# An antibody Fv against a Vibrionales transporter

A lysine sits on a loop between helices of this Vibrionales transporter, with a histidine beside it and a pair of aspartates just beyond. The site therefore presents a binder with opposite charges close together.

Target sequence, possibly one domain of the protein: MTFPNLKRYVAIVLLALLPFAAYSADESKADHYEGIEIEVNINTASSHELATLLLGVGEKKAQQIVSYREVHGEFKHADDLQQVKGIGQATVDKNRSRIRL

Starting antibody Fv: VH: EVQLVESGGGLVQPGGSLRLSCAASGFTFSKSSFNWVRQAPGKGLEWVGEIIVDYGHDTTHYAESVKGRFTISRDDSKNSLYLQMNSLKTEDTAVYYCAREVPYSGGKKDPNENEAPWGQGTTVTVSS VL: DIVMTQTPLSLSVTPGQPASISCKSSQSLQRFKGKSYLNWVLQKPGQSPQRLIYEGSKRASGVPDRFSGSGSGTDFTLKISRVEAEDVGVYYCMQDRGPPTFGQGTKLEIK

A model of the two together, with the target as the first chain:
């Protein structure tokens, strides 16, 4: 048992307060917002965390991610999220900087 | 030209240590994942370990036969991959290869970025 | 670990004739977009290994089109439509779904 770390909570709150345009730019511009970091481990996060933190992934797809890794084992690469039906290249690309393994 | 070149092999006694290097050229090293693979004399190919990179986050995995003794690392400033081998055993005697993992395409159109080469190998002999 | 089983372990082929090598995995190697976690690697005499096929059926750069990979799930085949003298060596299948594992190798010789 662990607290959901403060880093995840702070990141979610701070992102809600920032304009979307600031995050639609090149990932290199994220350096201007030091201390604001969204990370999610796709092999350990709950379906709720996945749905909250992964762009373009709702609760249904998040449950499918969890079901997939429980049945088929852990993901080796972010691109292997495409093993989950309904997750394509565009969704993986949007989330590359925040996906952890 | 896309290339991987191993070095650092040699003769070592059981219990000794050796560090192998794999120098890369012709592709973006910092965004690449790699395997170490070995081949004992007269035997087939055996996976040793991997280093998987995903946007600056490296994950390493090892074969059970080497776990706890071998460590994979990288130095992006030198475009080099390393295999630190400790507590060497006679069964570690092999030619060691580094190999680039097949990259997921979807980036730039440089054909070199789609190559998955193997190095020429470096020989490690563990003998009394 | 995913066990990879190759058959045959040895082939003697007359130049110009076809050759076929089978590889079976103990678990499905199904990947997204109809791809497979399956590679074919050739080691020519005295040389390092070189990749021939990746993702089940895609030829690596510079690999002649007489080489083709096929199959899905747990059953895979490498075919050489017309064997040439330069094709001699040991062929390995390798899976990369989990920690990579190799088949035992198939030695191809010219009669």

Every structure and outcome here is a prediction, and none rests on a binding measurement. Numbering runs sequentially along each chain and follows no antibody scheme.

In the starting model, target Lys76 forms a salt bridge with heavy-chain Glu50, and heavy-chain Ile52 rests against target Lys76 and His77. CDR-L1 covers the target helix from Asp79 to Gln83. Each variant is built on the running best and compared with it.

## The rim and the light-chain loops

Q: Heavy-chain Lys109Tyr comes with light-chain Lys33Gly and Lys58Asn. Of these lysines, only Lys33 reaches the target, grazing its Gln82 and Gln89. How does the variant compare with the start?

A: It outperforms the start in silico and becomes the running best. None of the new residues holds a steady contact, but the pose shifts. Heavy-chain Asp54 meets target Leu101 and heavy-chain Tyr55 meets target Arg100, while hydrogen bonds from heavy-chain His57 to target Arg100 and light-chain Tyr37 to target Gln83 disappear. Shedding positive charge may help the Fv settle, though no single mutation can take the credit.

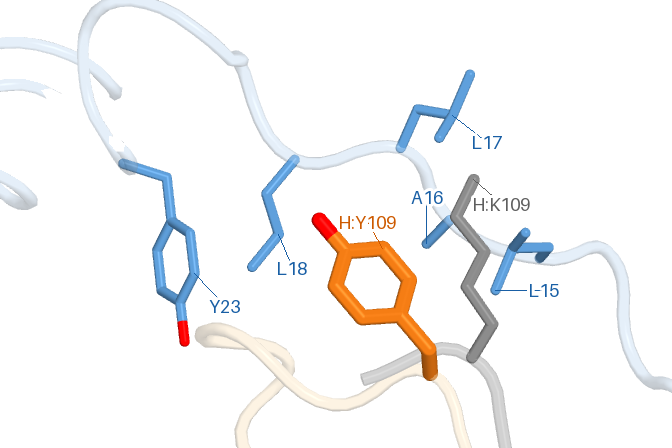
Heavy-chain Lys109Tyr is overlaid in the new pose, with the old side chain gray, the new one orange, and target Leu15 to Leu18 and Tyr23 blue. Only one of the repeated predictions is pictured each time, with dashes for its possible hydrogen bonds; the description keeps to bonds found in a majority of the models.

Q: Light-chain Gly98 hydrogen-bonds through its backbone to target Lys76, while heavy-chain Gly106 has no lasting contact. What follows from light-chain Gly98Pro with heavy-chain Gly106Ser?

A: The pair is inferior by the score and is dropped. In a shifted pose, Pro98 lies against target Glu74 and Lys76 without that hydrogen bond, and Ser106 stays out of contact. Proline's rigid ring may keep the backbone from facing the lysine properly.

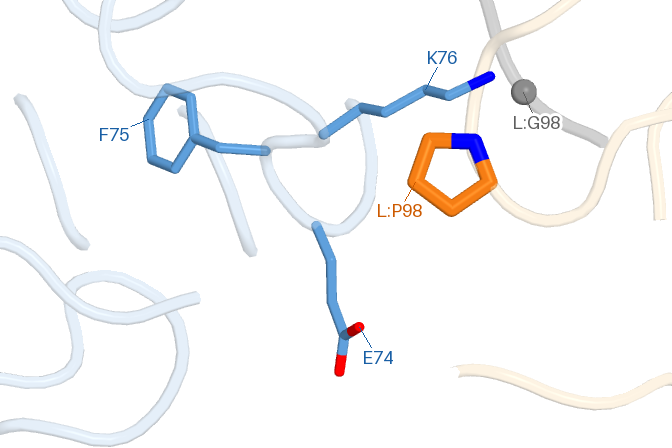
Light-chain Gly98Pro is shown with target Glu74, Phe75 and Lys76.

Q: Light-chain Arg31 forms a salt bridge with target Asp80, and heavy-chain Tyr109 has no regular partner. How does light-chain Arg31Thr fare with heavy-chain Tyr109Phe?

A: It underperforms in silico by a wide margin. The model cannot place this variant reliably, so its contacts are unknown. Threonine cannot form the salt bridge, a plausible cause, although the heavy-chain mutation may contribute.

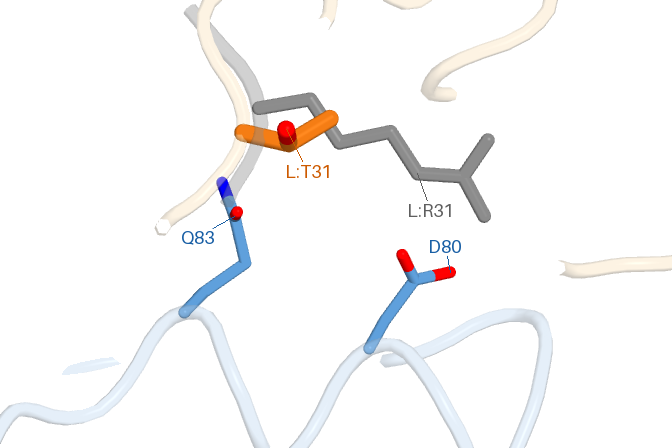
Light-chain Arg31Thr is overlaid on the earlier pose beside target Asp80 and Gln83.

Q: Light-chain Phe32 lies across target Asp79, Asp80, Gln82 and Gln83, and its backbone hydrogen-bonds to that Gln83. What does Phe32Gly do alone?

A: The variant is far inferior by the score, and no dependable pose emerges. Glycine removes the ring that covers the helix and makes the loop more flexible, and both effects probably cost it.

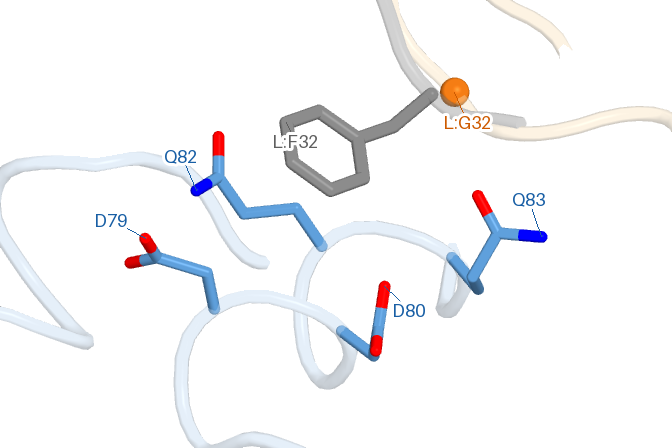
Light-chain Phe32Gly is overlaid on the earlier pose with target Asp79, Asp80, Gln82 and Gln83.

Q: Neither heavy-chain Glu115 nor light-chain Ser61 touches the target consistently. What is the effect of Glu115Ile with Ser61Val?

A: The result is about level with the running best, which stays. Neither new side chain engages the target. The pose shifts so that heavy-chain His57 takes over at target Arg100 from heavy-chain Asp54 and Tyr55, perhaps an even trade.

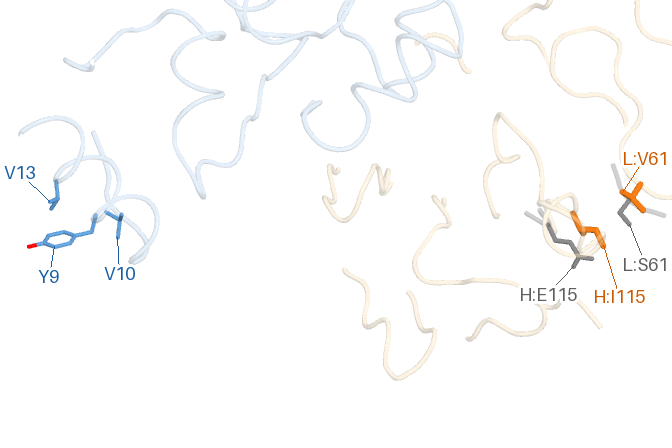
Light-chain Ser61Val and heavy-chain Glu115Ile appear with target Tyr9, Val10 and Val13.

## CDR-H3 and the aspartate pair

Q: Heavy-chain Tyr104 rests on target Asp79, and light-chain Arg31 pairs with target Asp80. What happens with Tyr104Asp and Arg31Asp together?

A: This variant underperforms heavily in silico and has no trustworthy placement. Each mutation puts a carboxylate where the old residue meets a target aspartate, so repulsion is the likely reason, though their shares cannot be separated.

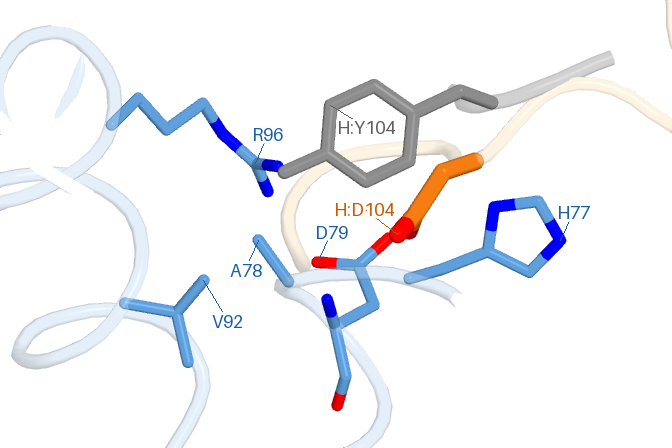
Heavy-chain Tyr104Asp is overlaid on the earlier pose near target His77, Ala78, Asp79 and Arg96.

Q: Heavy-chain Tyr104Arg alone replaces the same ring on target Asp79. How does it rank?

A: It is superior by the score and is carried forward. Arg104 lies against target His77 and Asp79 and forms a salt bridge with target Asp80, but it also nears the positive target Lys76. The pose shifts, moving a hydrogen bond of heavy-chain Asp54 from the backbone of target Leu101 to that of Ala78, and heavy-chain His57 regains its bond to target Arg100. These gains seem to outweigh the repulsion.

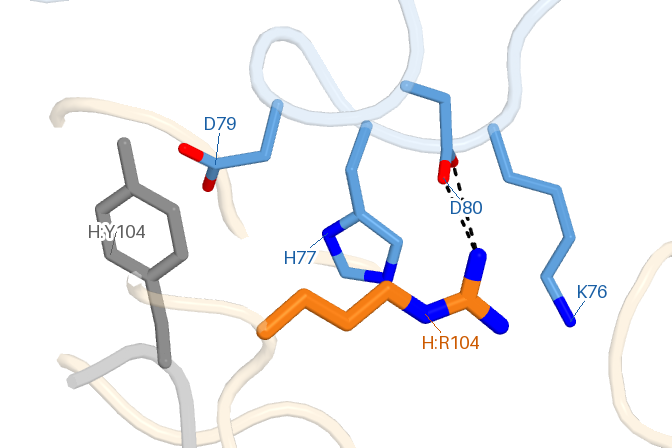
Heavy-chain Tyr104Arg is overlaid in the new pose with target Lys76, His77, Asp79 and Asp80.

Q: Heavy-chain Arg104 sits between attraction to target Asp80 and repulsion from target Lys76, and light-chain Gln30 bonds through its backbone to target Gln83. What comes of Arg104Gln with Gln30Tyr?

A: Together they outperform the running best in silico, and both are kept. Gln104 touches only target His77, giving up the salt bridge and the charge conflict alike. Tyr30 keeps the backbone bond. Relief near the lysine may help, but so may the new tyrosine.

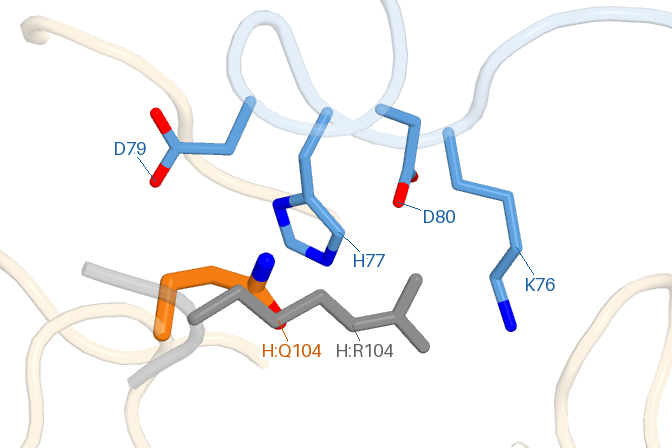
Heavy-chain Arg104Gln is drawn among target Lys76, His77, Asp79 and Asp80.

## Around the target's lysine loop

Q: Heavy-chain Ile52 presses against target Lys76 and His77. How does Ile52Lys compare?

A: By the score it is far inferior, and the model finds no convincing pose. A positive charge next to the target's lysine, in place of a compact nonpolar surface, probably disrupts this contact.

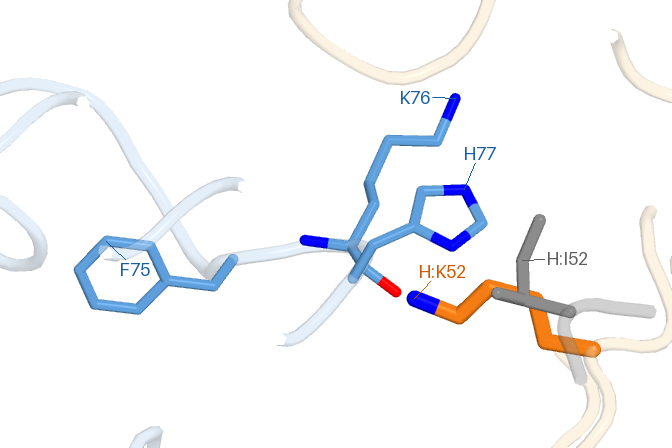
Heavy-chain Ile52Lys is overlaid on the earlier pose beside target Phe75, Lys76 and His77.

Q: Heavy-chain Ser105 has no stable contact with the target. What does Ser105Lys do?

A: The ranking is essentially unchanged, and serine stays. Lys105 also finds no partner, so its charge presumably remains in solvent.

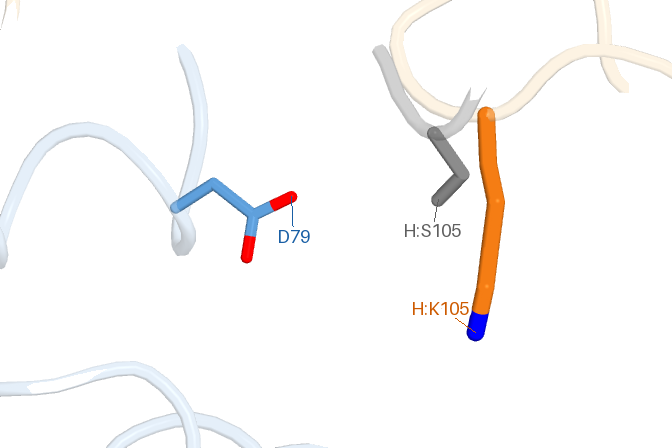
Heavy-chain Ser105Lys is shown with target Asp79.

Q: Heavy-chain Ser105Arg changes that same unengaged serine, while light-chain Asp96Lys replaces a residue whose backbone bonds to target Lys76. How does the combination fare?

A: It underperforms in silico and is set aside. The Fv adopts a different pose, with Arg105 close to target Lys76 and the backbone of light-chain Lys96 bonded to target His72. Extra positive charge around the target's lysine is a reasonable explanation, and either mutation could be responsible.

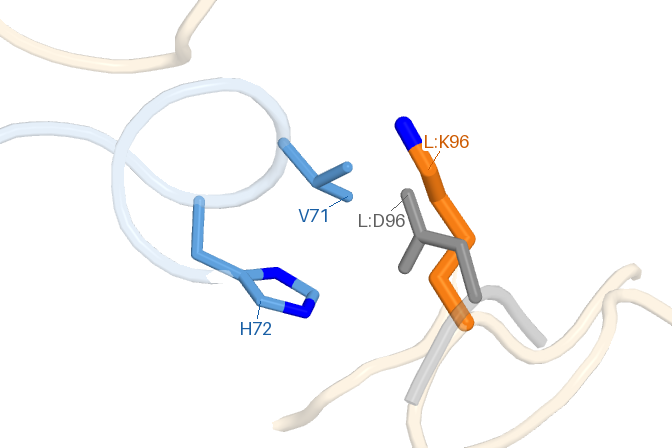
Light-chain Asp96Lys is overlaid in the new pose with target Val71 and His72.

Q: Heavy-chain Glu101 hydrogen-bonds to target His77, and the backbone of light-chain Gly98 bonds to target Lys76. What about Glu101Leu with Gly98Glu?

A: The variant is greatly inferior by the score, with a pose too uncertain to read. Leucine's side chain cannot hydrogen-bond to histidine, and light-chain position 98 may have little room even for a side chain of complementary charge. Neither cause is isolated.

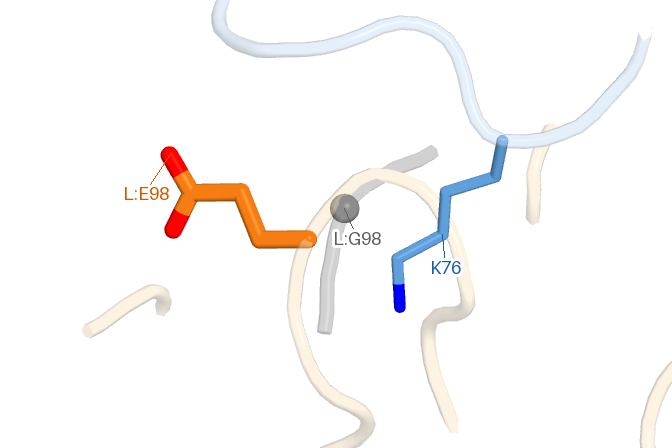
Light-chain Gly98Glu is overlaid on the earlier pose next to target Lys76.

## CDR-H3, CDR-H2 and CDR-L1

Q: Heavy-chain Gln104 touches target His77. How does Gln104Tyr, which restores the starting residue, rank?

A: Tyrosine outperforms glutamine in silico, giving a new running best. Its ring spans target His77, Asp79 and Asp80, and it hydrogen-bonds to that Asp80. It appears to offer arginine's reach without a charge near the lysine. Since arginine ranks above tyrosine in the earlier background, the preference probably depends on the pose and surrounding sequence.

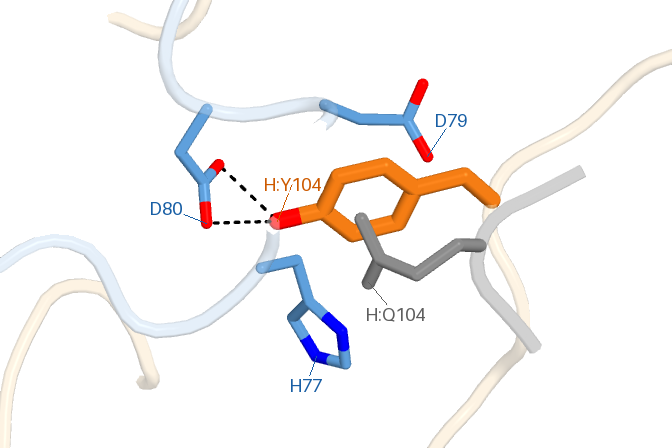
Heavy-chain Gln104Tyr appears with target His77, Asp79 and Asp80.

Q: Heavy-chain Ile52 lies on target Lys76 and His77, and heavy-chain His57 touches and hydrogen-bonds to target Arg100. What results from Ile52Arg with His57Tyr?

A: In silico, the pair underperforms severely. Arg52 bonds to target His77 and the backbone of target Lys76, but brings its charge close to that lysine. Tyr57 bonds to target Glu39 and still touches target Arg100. Light-chain Arg31 regains its salt bridge to target Asp80, yet heavy-chain Glu50, Asp54 and Glu101 lose their bonds to target Lys76, Ala78 and His77, respectively. Given Ile52Lys, the arginine is the likelier cause.

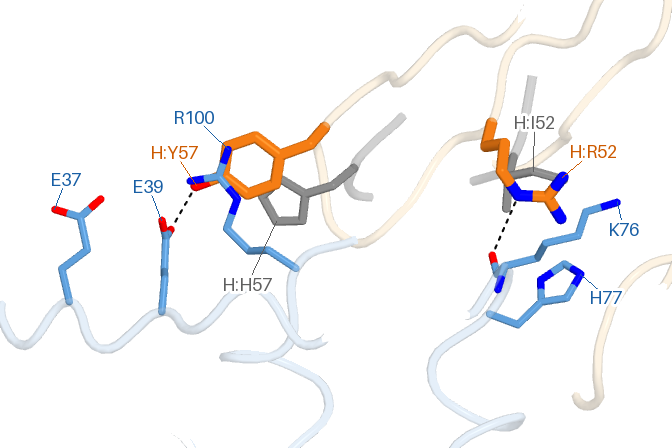
Heavy-chain Ile52Arg and His57Tyr are drawn with target Glu39, Lys76, His77 and Arg100.

Q: Light-chain Ser36 makes no persistent contact with the target. What does Ser36Ala do?

A: It is far inferior by the score. Ala36 makes no contact either. Elsewhere, heavy-chain Asp54 moves its hydrogen bond from target Ala78 to Leu101, heavy-chain Tyr55 leaves target Arg96, and heavy-chain Glu101 gains a salt bridge with target Lys76. These contacts do not explain so large a drop, though the serine hydroxyl may help shape CDR-L1.

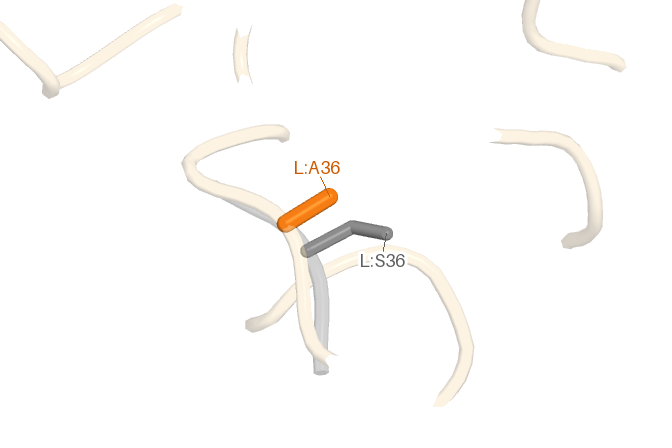
Light-chain Ser36Ala is shown with no target residue near enough to draw.

## The whole interface

The overall best is the Gln104Tyr variant, which is far superior to the start by the score and has a confidently predicted interface. It carries heavy-chain Lys109Tyr and light-chain Gln30Tyr, Lys33Gly and Lys58Asn. Only Gln30Tyr separates it from the first variant, which suggests a benefit that the unchanged backbone bond at that position does not explain.

Its sequences: VH: EVQLVESGGGLVQPGGSLRLSCAASGFTFSKSSFNWVRQAPGKGLEWVGEIIVDYGHDTTHYAESVKGRFTISRDDSKNSLYLQMNSLKTEDTAVYYCAREVPYSGGKYDPNENEAPWGQGTTVTVSS VL: DIVMTQTPLSLSVTPGQPASISCKSSQSLYRFGGKSYLNWVLQKPGQSPQRLIYEGSNRASGVPDRFSGSGSGTDFTLKISRVEAEDVGVYYCMQDRGPPTFGQGTKLEIK

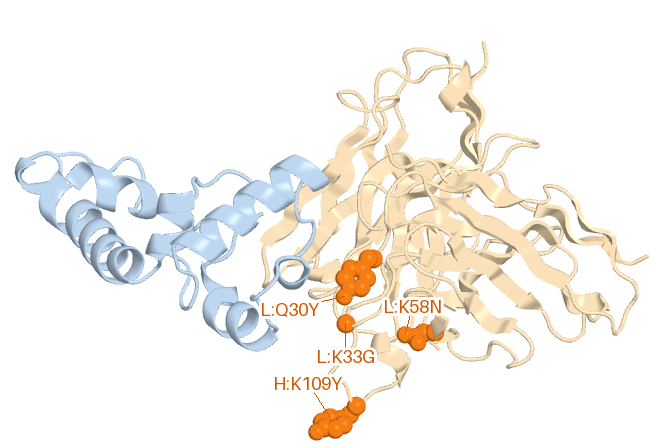
The final complex shows the target in pale blue and the binder in pale orange, with side chains that differ from the start as orange spheres.

Around target Lys76 and His77, the predictions favor acidic partners at heavy-chain 50 and 101, nonpolar isoleucine at heavy-chain 52, and backbone hydrogen bonds from light-chain Asp96 and Gly98. Along the target helix from Asp79 to Gln83, they favor aromatic residues: light-chain Phe32, Tyr30 and, in the final background, heavy-chain Tyr104. Light-chain Tyr37 and Arg97 and heavy-chain Asp54, Tyr55, His57 and Thr59 complete the modelled interface, although none is tested alone.

The predictions also favor keeping light-chain Ser36 and probably Arg31, even though neither contacts the target steadily in the final model. They disfavor positive charge at heavy-chain 52, added acids facing the target's aspartate pair, and loss of the ring at light-chain 32.